# Side-chain substitutions in a nanobody against a Cryptococcus AA1-like domain-containing protein

Target, an AA1-like domain-containing protein from Cryptococcus: MFKSATVLATLALIVSPVLAADYRVLVNKPDCQTVDQFKFNYETLCPVFDVGSPNTYKGVLFEAGDFSGANNATQARVYCTWTNATDGSTYTLSDDVAISLGGSKA

Starting nanobody (VHH): QLQLVESGGGLVQAGGSLRLSCTASGSYVGMGWFRQGPGKEREFVASINVKVGKTYYVDSVKGRFTISRDNAKNTLYLQMNSLKSEDTAVYYCAAGTISRGDFTFHWGKGTRVTVSS

Co-folded model of the target and the binder:
């Protein structure tokens, strides 16, 4: 898989960029939180969720709404990723963080 | 258990500046500012994550507001420049804490900012 640059002439449709894995999952917001509050809590908790382990935080994303652009007040597309210290692989705590905050997997 | 003490609110002319402060009585994993304008729901303004130091802003304040932290004083600041009438609100400090694996969200009591034309 090659690193890509934007190419004026397409050999096909595209210069083949490295597609990042889409770690986003759909979660339900807990009723007691506004979506802004849920976003703050999710983005705050994810980087420290597994702090007692030797593993390291990698990234967090929170986008209000579902994948169709609806339900902006009740659902979010989220991820929480960490790096396994033993083998360098990425693992997700995306649902775990939401559930810990009182949300649920959709 | 965590206490959040805000200060710095007041009356300011449009185009003016104001700096809000929030001092936390203990450890937290994130802090930020929310606001509630007349007839509106409380909305996010800005935050900072302790572990990664990343800052977040709502689009309407980008370029005008700056969040910063003084770790030695356990104090969060919101520098508000180029203030507009729509920035009039009660501003609430917020924090997240973890105790025994449980995340808890904390509000301050709020400080009023009034922007006059």
């Amino acid at each position: 898989m090659f690193k890509s640059a934007t190419v004026l002439a397409t050999l096909a449709l595209i210069v083949s960029p490295v597609l990042a894995a889409d770690y986003r999952v759909l979660v339900n917001k807990p009723d007691c939180q506004t979506v802004d509050q849920f976003k703050f809590n999710y983005e705050t908790l994810c980087p420290v969720f597994d702090v007692g382990s030797p593993n390291t935080y990698k990234g967090v994303l929170f986008e209000a709404g579902d994948f169709s652009g609806a339900n902006n007040a009740t659902q979010a597309r989220v991820y929480c990723t960490w790096t396994n210290a033993t083998d360098g692989s990425t693992y997700t705590l995306s649902d775990d963080v939401a559930i810990s905050l009182g949300g649920s997997k959709a | 258990q965590l206490q959040l003490v805000e200060s710095g609110g007041g009356l300011v002319q449009a185009g003016g500046s104001l700096r809000l402060s929030c001092t936390a009585s203990g450890s937290y994993v994130g802090m930020g500012w929310f606001r509630q304008g007349p007839g509106k729901e409380r909305e996010f303004v800005a935050s900072i994550n302790v572990k990664v130091g990343k800052t977040y802003y709502v689009d309407s304040v980008k370029g005008r507001f700056t969040i910063s932290r003084d770790n030695a004083k356990n104090t969060l600041y919101l520098q508000m420049n180029s203030l507009k009438s729509e920035d009039t609100a009660v501003y609430y400090c917020a924090a997240g804490t973890i105790s025994r694996g449980d995340f808890t969200f904390h509000w301050g009591k709020g400080t009023r900012v009034t922007v006059s034309s």

The site centres on a target helix running from D36 to L45, together with V48 in the following loop and the nearby Y57 and L101. In the starting model, binder F34, F44 and S47 lie against target D36, Q37 and F40, while all three complementarity-determining regions (CDRs) reach the helix or the loop. Residues are numbered sequentially along each chain, without an antibody numbering scheme.

All structures and outcomes here come from computational prediction, and none from an assay. Each candidate carries one substitution and is compared with the baseline, the best design up to that point.

## CDR3 and CDR1 along the target helix

F103L ranks far lower than the starting design. Binder F103, in CDR3, rests against target N41, T44, L45 and L101, and with leucine in its place the prediction finds no reliable binding mode. Leucine is still hydrophobic but is smaller and has no flat ring, which suggests that this patch needs the breadth of an aromatic side chain.

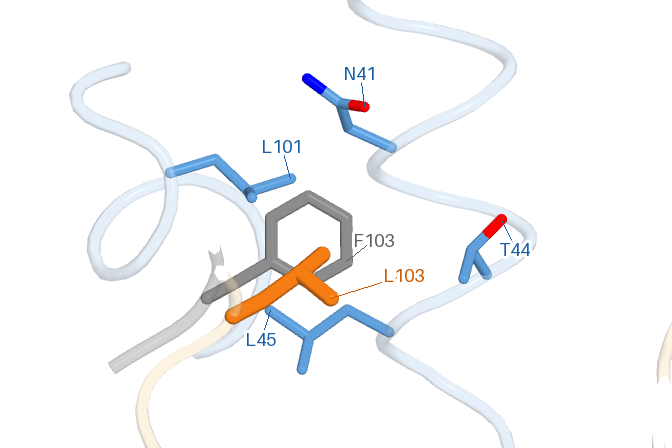
F103L overlaid on the baseline pose, with the old side chain in gray, the new one in orange and target N41, T44, L45 and L101 in blue. The close-ups each come from a single predicted structure, whose polar contacts are dashed; the text follows the consensus of the predictions, so the two can differ.

With F105S, predicted affinity falls sharply. The ring of binder F105 lies across target Q37, F40 and N41, neighbours on one face of the helix, whereas the serine variant cannot be placed with confidence. A short polar side chain probably leaves much of this face uncovered, including the nonpolar ring of F40.

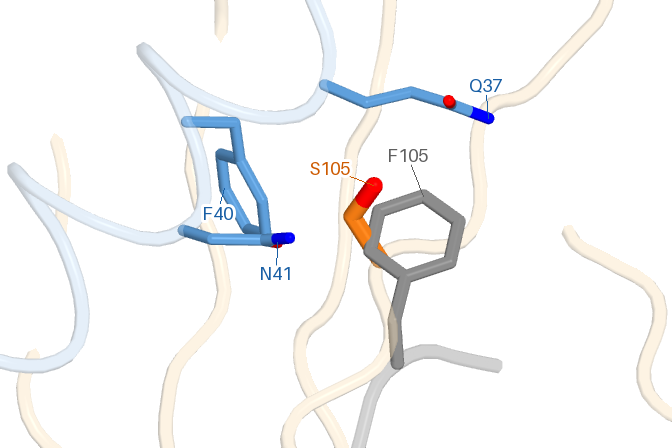
F105S beside target Q37, F40 and N41.

G30S comes out far behind in the prediction. Binder G30, in CDR1, only grazes target F40 and T44, and the variant yields no dependable complex. Glycine may matter here because it takes up so little room, or because it permits a backbone shape that other residues resist.

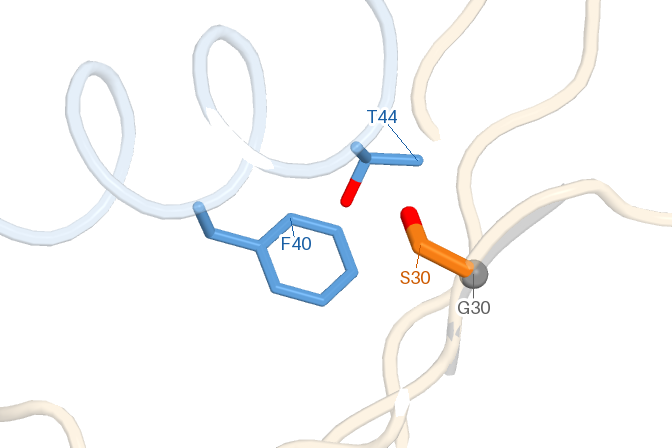
G30S overlaid on the baseline pose, with target F40 and T44.

V29G makes the modelled interaction much weaker. Binder V29 bridges target T44 on the helix and V48 in the loop; without its side chain, the placement of the nanobody becomes uncertain. Lost nonpolar contact and a more flexible CDR1 are both plausible causes.

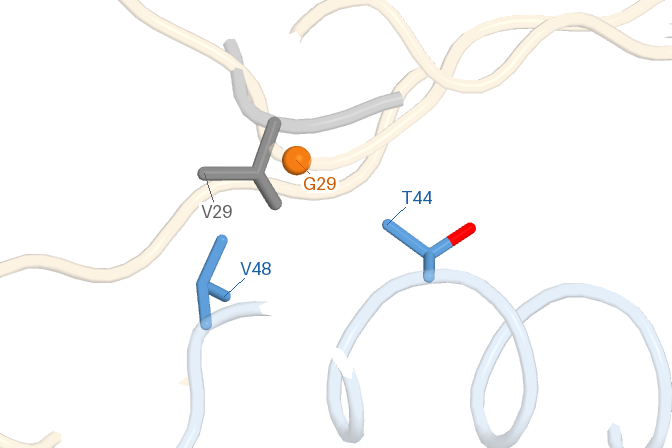
V29G on the baseline pose, next to target T44 and V48.

M31V is markedly inferior by the score. Binder M31 has only marginal contact with target F40, yet the valine variant has no well-defined docking. So slight a contact does not explain the result. Methionine may instead support CDR1 from within the nanobody, a role that a shorter, branched residue could fill poorly.

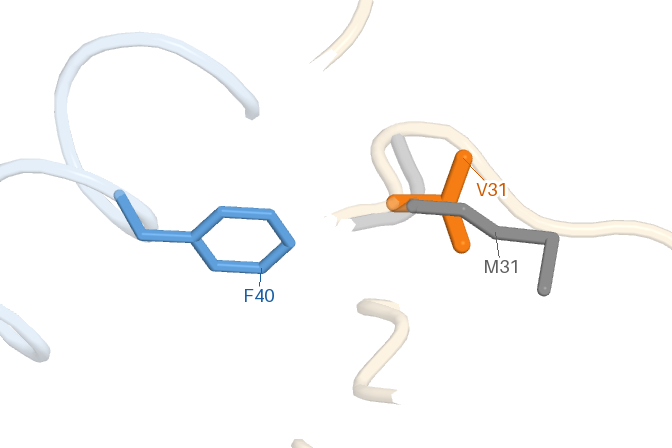
M31V superimposed on the baseline pose, with target F40.

Y28T ranks higher than the starting design and becomes the baseline. Neither tyrosine nor threonine at this CDR1 position keeps a consistent contact with the target, so the contacts offer no explanation. An indirect effect on the loop that presents binder V29 and G30 is possible. Subsequent candidates all carry T28.

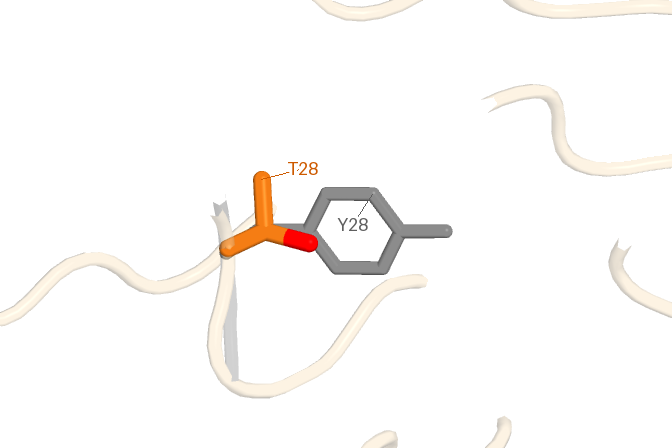
Y28T, with no target residue near enough to be drawn.

## The CDR2 region and target E43

Y56K lowers predicted affinity steeply. Binder Y56, on the strand leaving CDR2, leans on target E43, and the lysine variant gives no trustworthy pose. Lysine might seem a natural partner for glutamate, but the result suggests that the broad, rigid surface of tyrosine is worth more here than an opposite charge on a flexible chain.

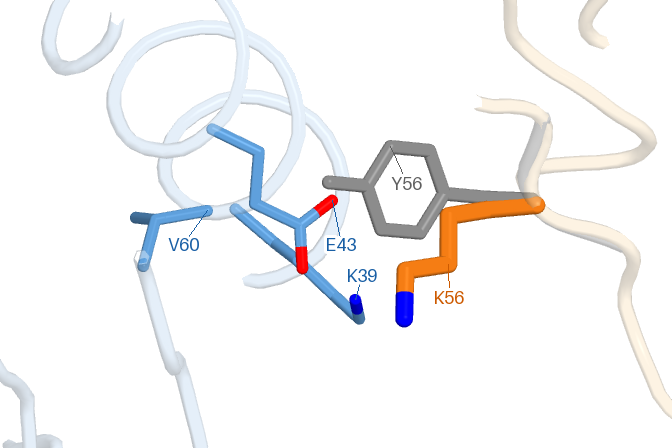
Y56K overlaid on the baseline pose, with target K39, E43 and V60.

Y56N also falls far behind the baseline in the prediction. The nanobody adopts a different pose, in which N56 hydrogen-bonds to target D50 and touches S53, replacing the tyrosine's contact with E43. The new bond belongs to a much less favored arrangement, so it is no evidence that asparagine suits the original site.

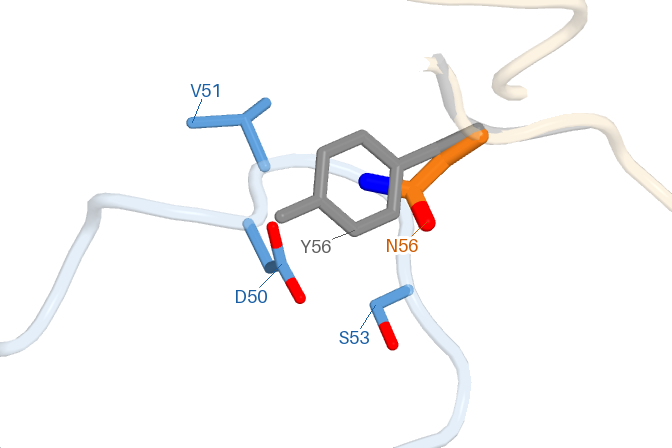
Y56N with target D50, V51 and S53, the earlier binder overlaid on the variant's pose.

For N49Y, the modelled interaction gets much weaker. Binder N49, in CDR2, hydrogen-bonds to the backbone of target E43 and sits against P47; with tyrosine, no convincing complex emerges. A compact amide is well suited to meeting backbone near the end of a helix. The much longer tyrosine probably cannot reproduce that geometry and may crowd the site.

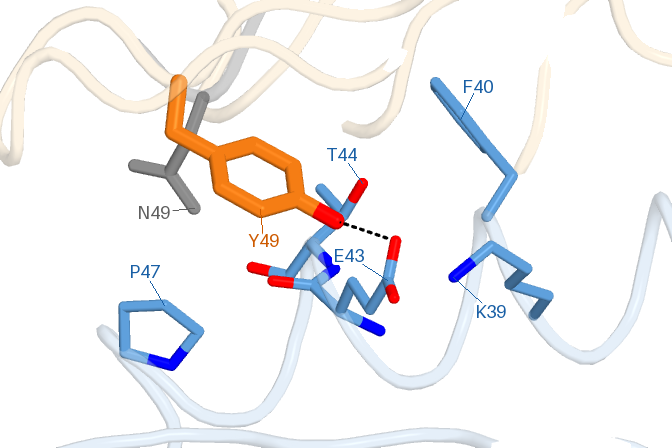
N49Y among target K39, F40, E43, T44 and P47.

## The helix face at target N41 and the adjoining rim

G96L ranks far below the baseline. Binder G96, near the start of CDR3, just brushes target F40, and the leucine variant is not docked with any certainty. Although leucine could in principle add hydrophobic contact, there is probably too little room for it, or CDR3 may depend on the backbone freedom of glycine.

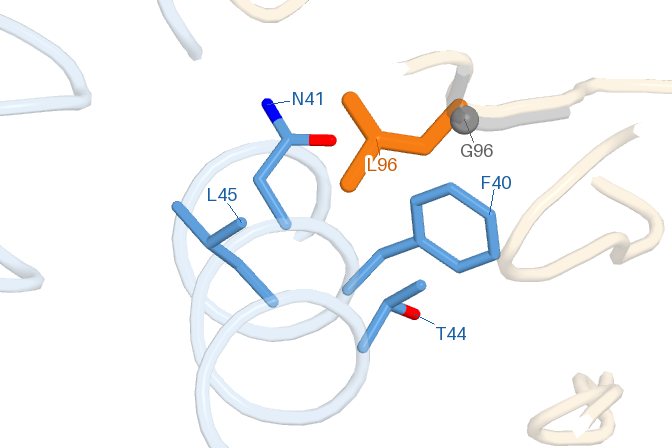
G96L with target F40, N41, T44 and L45.

F103Y raises predicted affinity and is carried forward, making Y28T/F103Y the baseline. Tyrosine keeps the ring's contacts with target N41, T44, L45 and L101 and adds a hydrogen bond to N41. The gain plausibly comes from engaging a polar neighbour at no cost in packing. Together with F103L, this points to a need for an aromatic ring, with space for a hydroxyl at its tip.

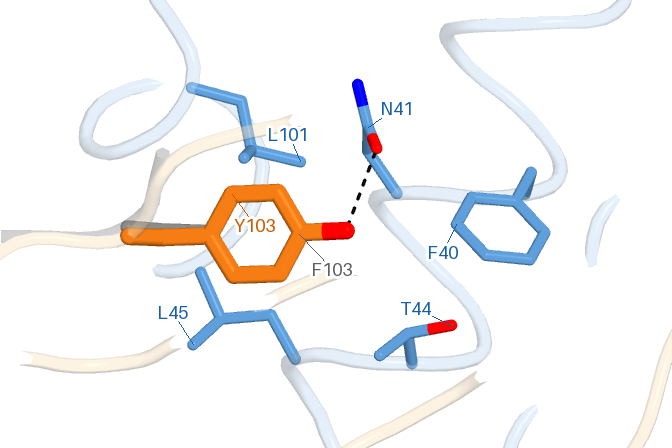
F103Y against target F40, N41, T44, L45 and L101.

K51V comes out about level with the baseline, so lysine stays. At this CDR2 position on the rim of the interface, both side chains touch target V48. The contact probably uses the hydrocarbon part of lysine, which valine can replace, and the positive charge appears to contribute little.

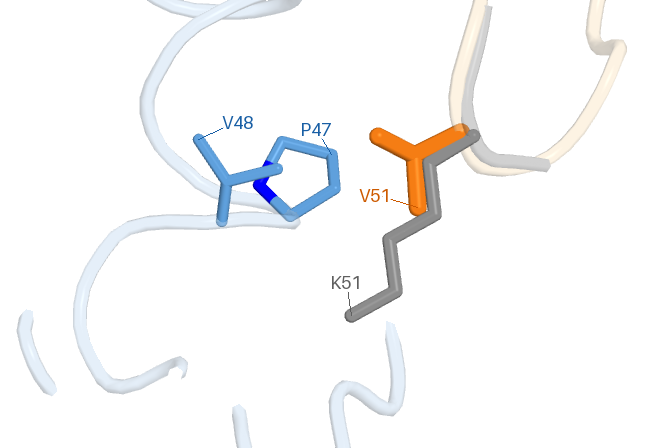
Binder substitution K51V near target P47 and V48.

F105T is far inferior by the score. The ring's packing against target Q37, F40 and N41 gives way to a hydrogen bond from threonine to N41, and the nanobody shifts. Serine and threonine both fare badly at this position, suggesting that a small polar group cannot compensate for lost aromatic surface even when it finds a partner.

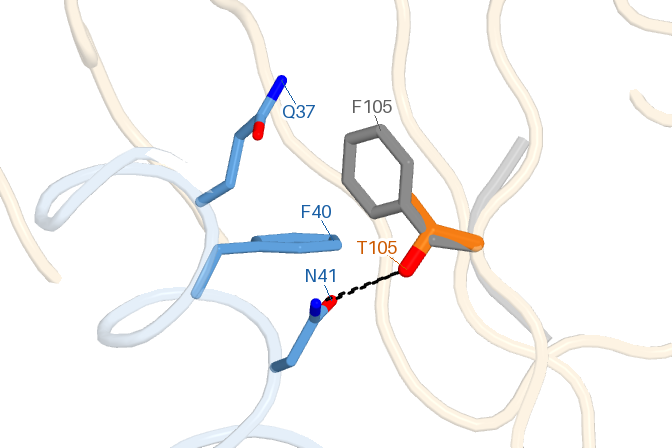
F105T beside target Q37, F40 and N41.

## The end of the helix and the loop around target V48

With Y56H, predicted affinity drops a long way. Histidine holds no persistent target contact, whereas tyrosine lies against E43. The pose also moves, separating binder K51 from target V48 and binder V52 from target Y57. Since lysine, asparagine and this smaller ring all rank far lower, tyrosine seems to help seat the whole CDR2 side of the interface.

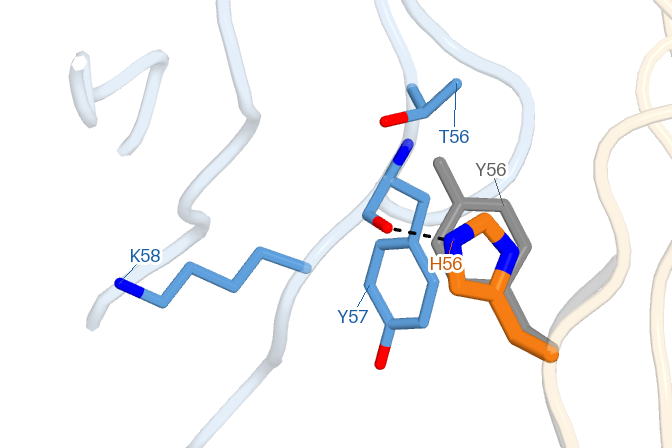
Y56H with target T56, Y57 and K58, the earlier binder overlaid on the variant's pose.

V29T weakens the modelled interaction greatly. Valine contacts target T44 and V48, while the threonine variant settles into no reliable pose. The two side chains are almost the same shape, differing by a hydroxyl in place of a methyl, so the likely penalty is a polar group in a nonpolar contact. Read with V29G, this suggests that both bulk and hydrophobicity matter.

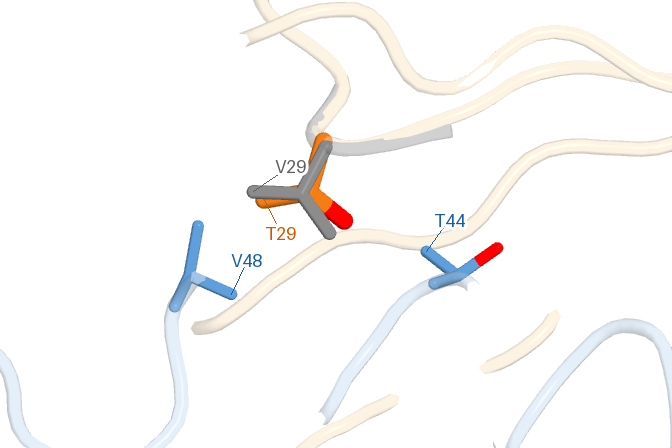
V29T superimposed on the baseline pose, with target T44 and V48.

K51M leaves the ranking essentially unchanged and is not retained. Methionine meets target V48 as lysine does, with similar length but no charge. The comparable results for lysine, valine and methionine imply a tolerant position where some hydrocarbon surface is enough.

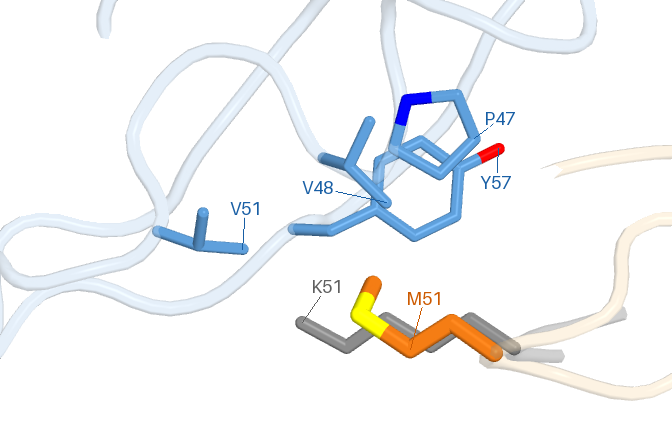
K51M with target P47, V48, V51 and Y57.

I98Y comes out ahead in the prediction and joins the baseline. In the preceding baseline, this CDR3 isoleucine touches only target V48. Tyrosine spreads across target L45, V48 and F49 and hydrogen-bonds to the F49 backbone; elsewhere, binder N49 gains a hydrogen bond to the backbone of target T44. The longer aromatic side chain seems to suit a loop that offers both nonpolar side chains and accessible backbone, although the contributions of packing and bonding cannot be separated.

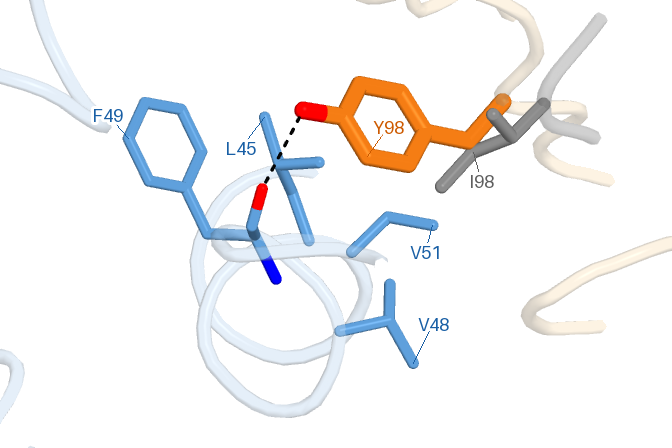
I98Y against target L45, V48, F49 and V51.

G30S, now made on the Y28T/F103Y/I98Y baseline, again ranks far lower, and glycine is kept. Where glycine skims target F40 and T44, serine presses against both and hydrogen-bonds to T44. Meanwhile, binder N49 loses its bond to the target T44 backbone and its contact with P47. Even a small side chain here appears to disturb the neighbouring fit, a reading consistent with the result in the starting design.

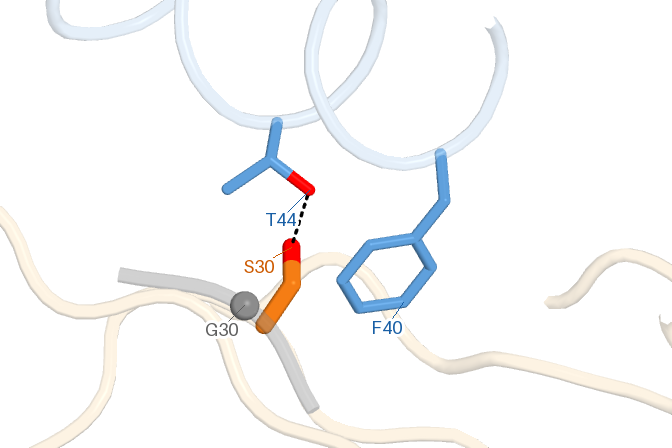
G30S beside target F40 and T44.

## The interface as a whole

The highest-ranked design is Y28T/I98Y/F103Y, which stands far above the starting nanobody and has a confidently predicted interface.

Its sequence: QLQLVESGGGLVQAGGSLRLSCTASGSTVGMGWFRQGPGKEREFVASINVKVGKTYYVDSVKGRFTISRDNAKNTLYLQMNSLKSEDTAVYYCAAGTYSRGDYTFHWGKGTRVTVSS

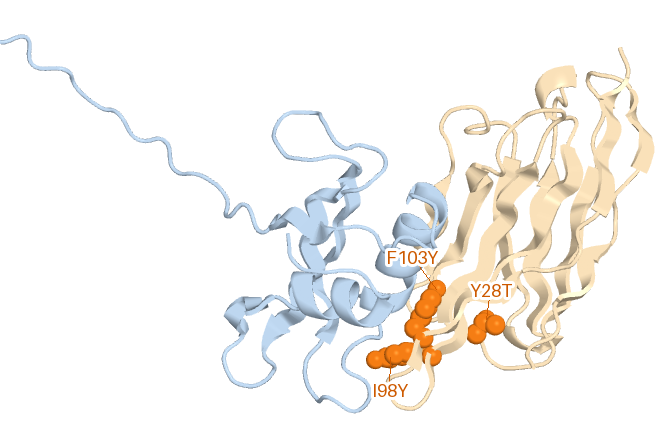
The whole final complex, with the target in pale blue, the binder in pale orange and the side chains of Y28T/I98Y/F103Y as orange spheres.

The predictions favor a binder that covers the target helix and the following loop with aromatic side chains. Binder F105 lies over target Q37, F40 and N41, and binder Y56 over target E43. Tyrosine is preferred at binder positions 103 and 98, where it combines packing with a hydrogen bond, to target N41 and the F49 backbone respectively. Binder F34, F44, S47 and W107 complete the contact around target D36, Q37 and F40, but their preferences are untested.

Between the rings, the predictions favor compact binder residues: nonpolar valine at 29, asparagine at 49 to bond with the target backbone, and glycine at 30 and 96. They also prefer threonine to tyrosine at 28 and methionine to valine at 31, for reasons the contacts do not reveal. Position 51 accepts lysine, valine or methionine about equally.

The changes they disfavor are shrinking the aromatic residues at binder positions 56, 103 and 105, adding bulk at 30, 49 or 96, and making position 29 polar or removing its side chain. A new hydrogen bond accompanies higher predicted affinity only where the existing packing and pose are preserved.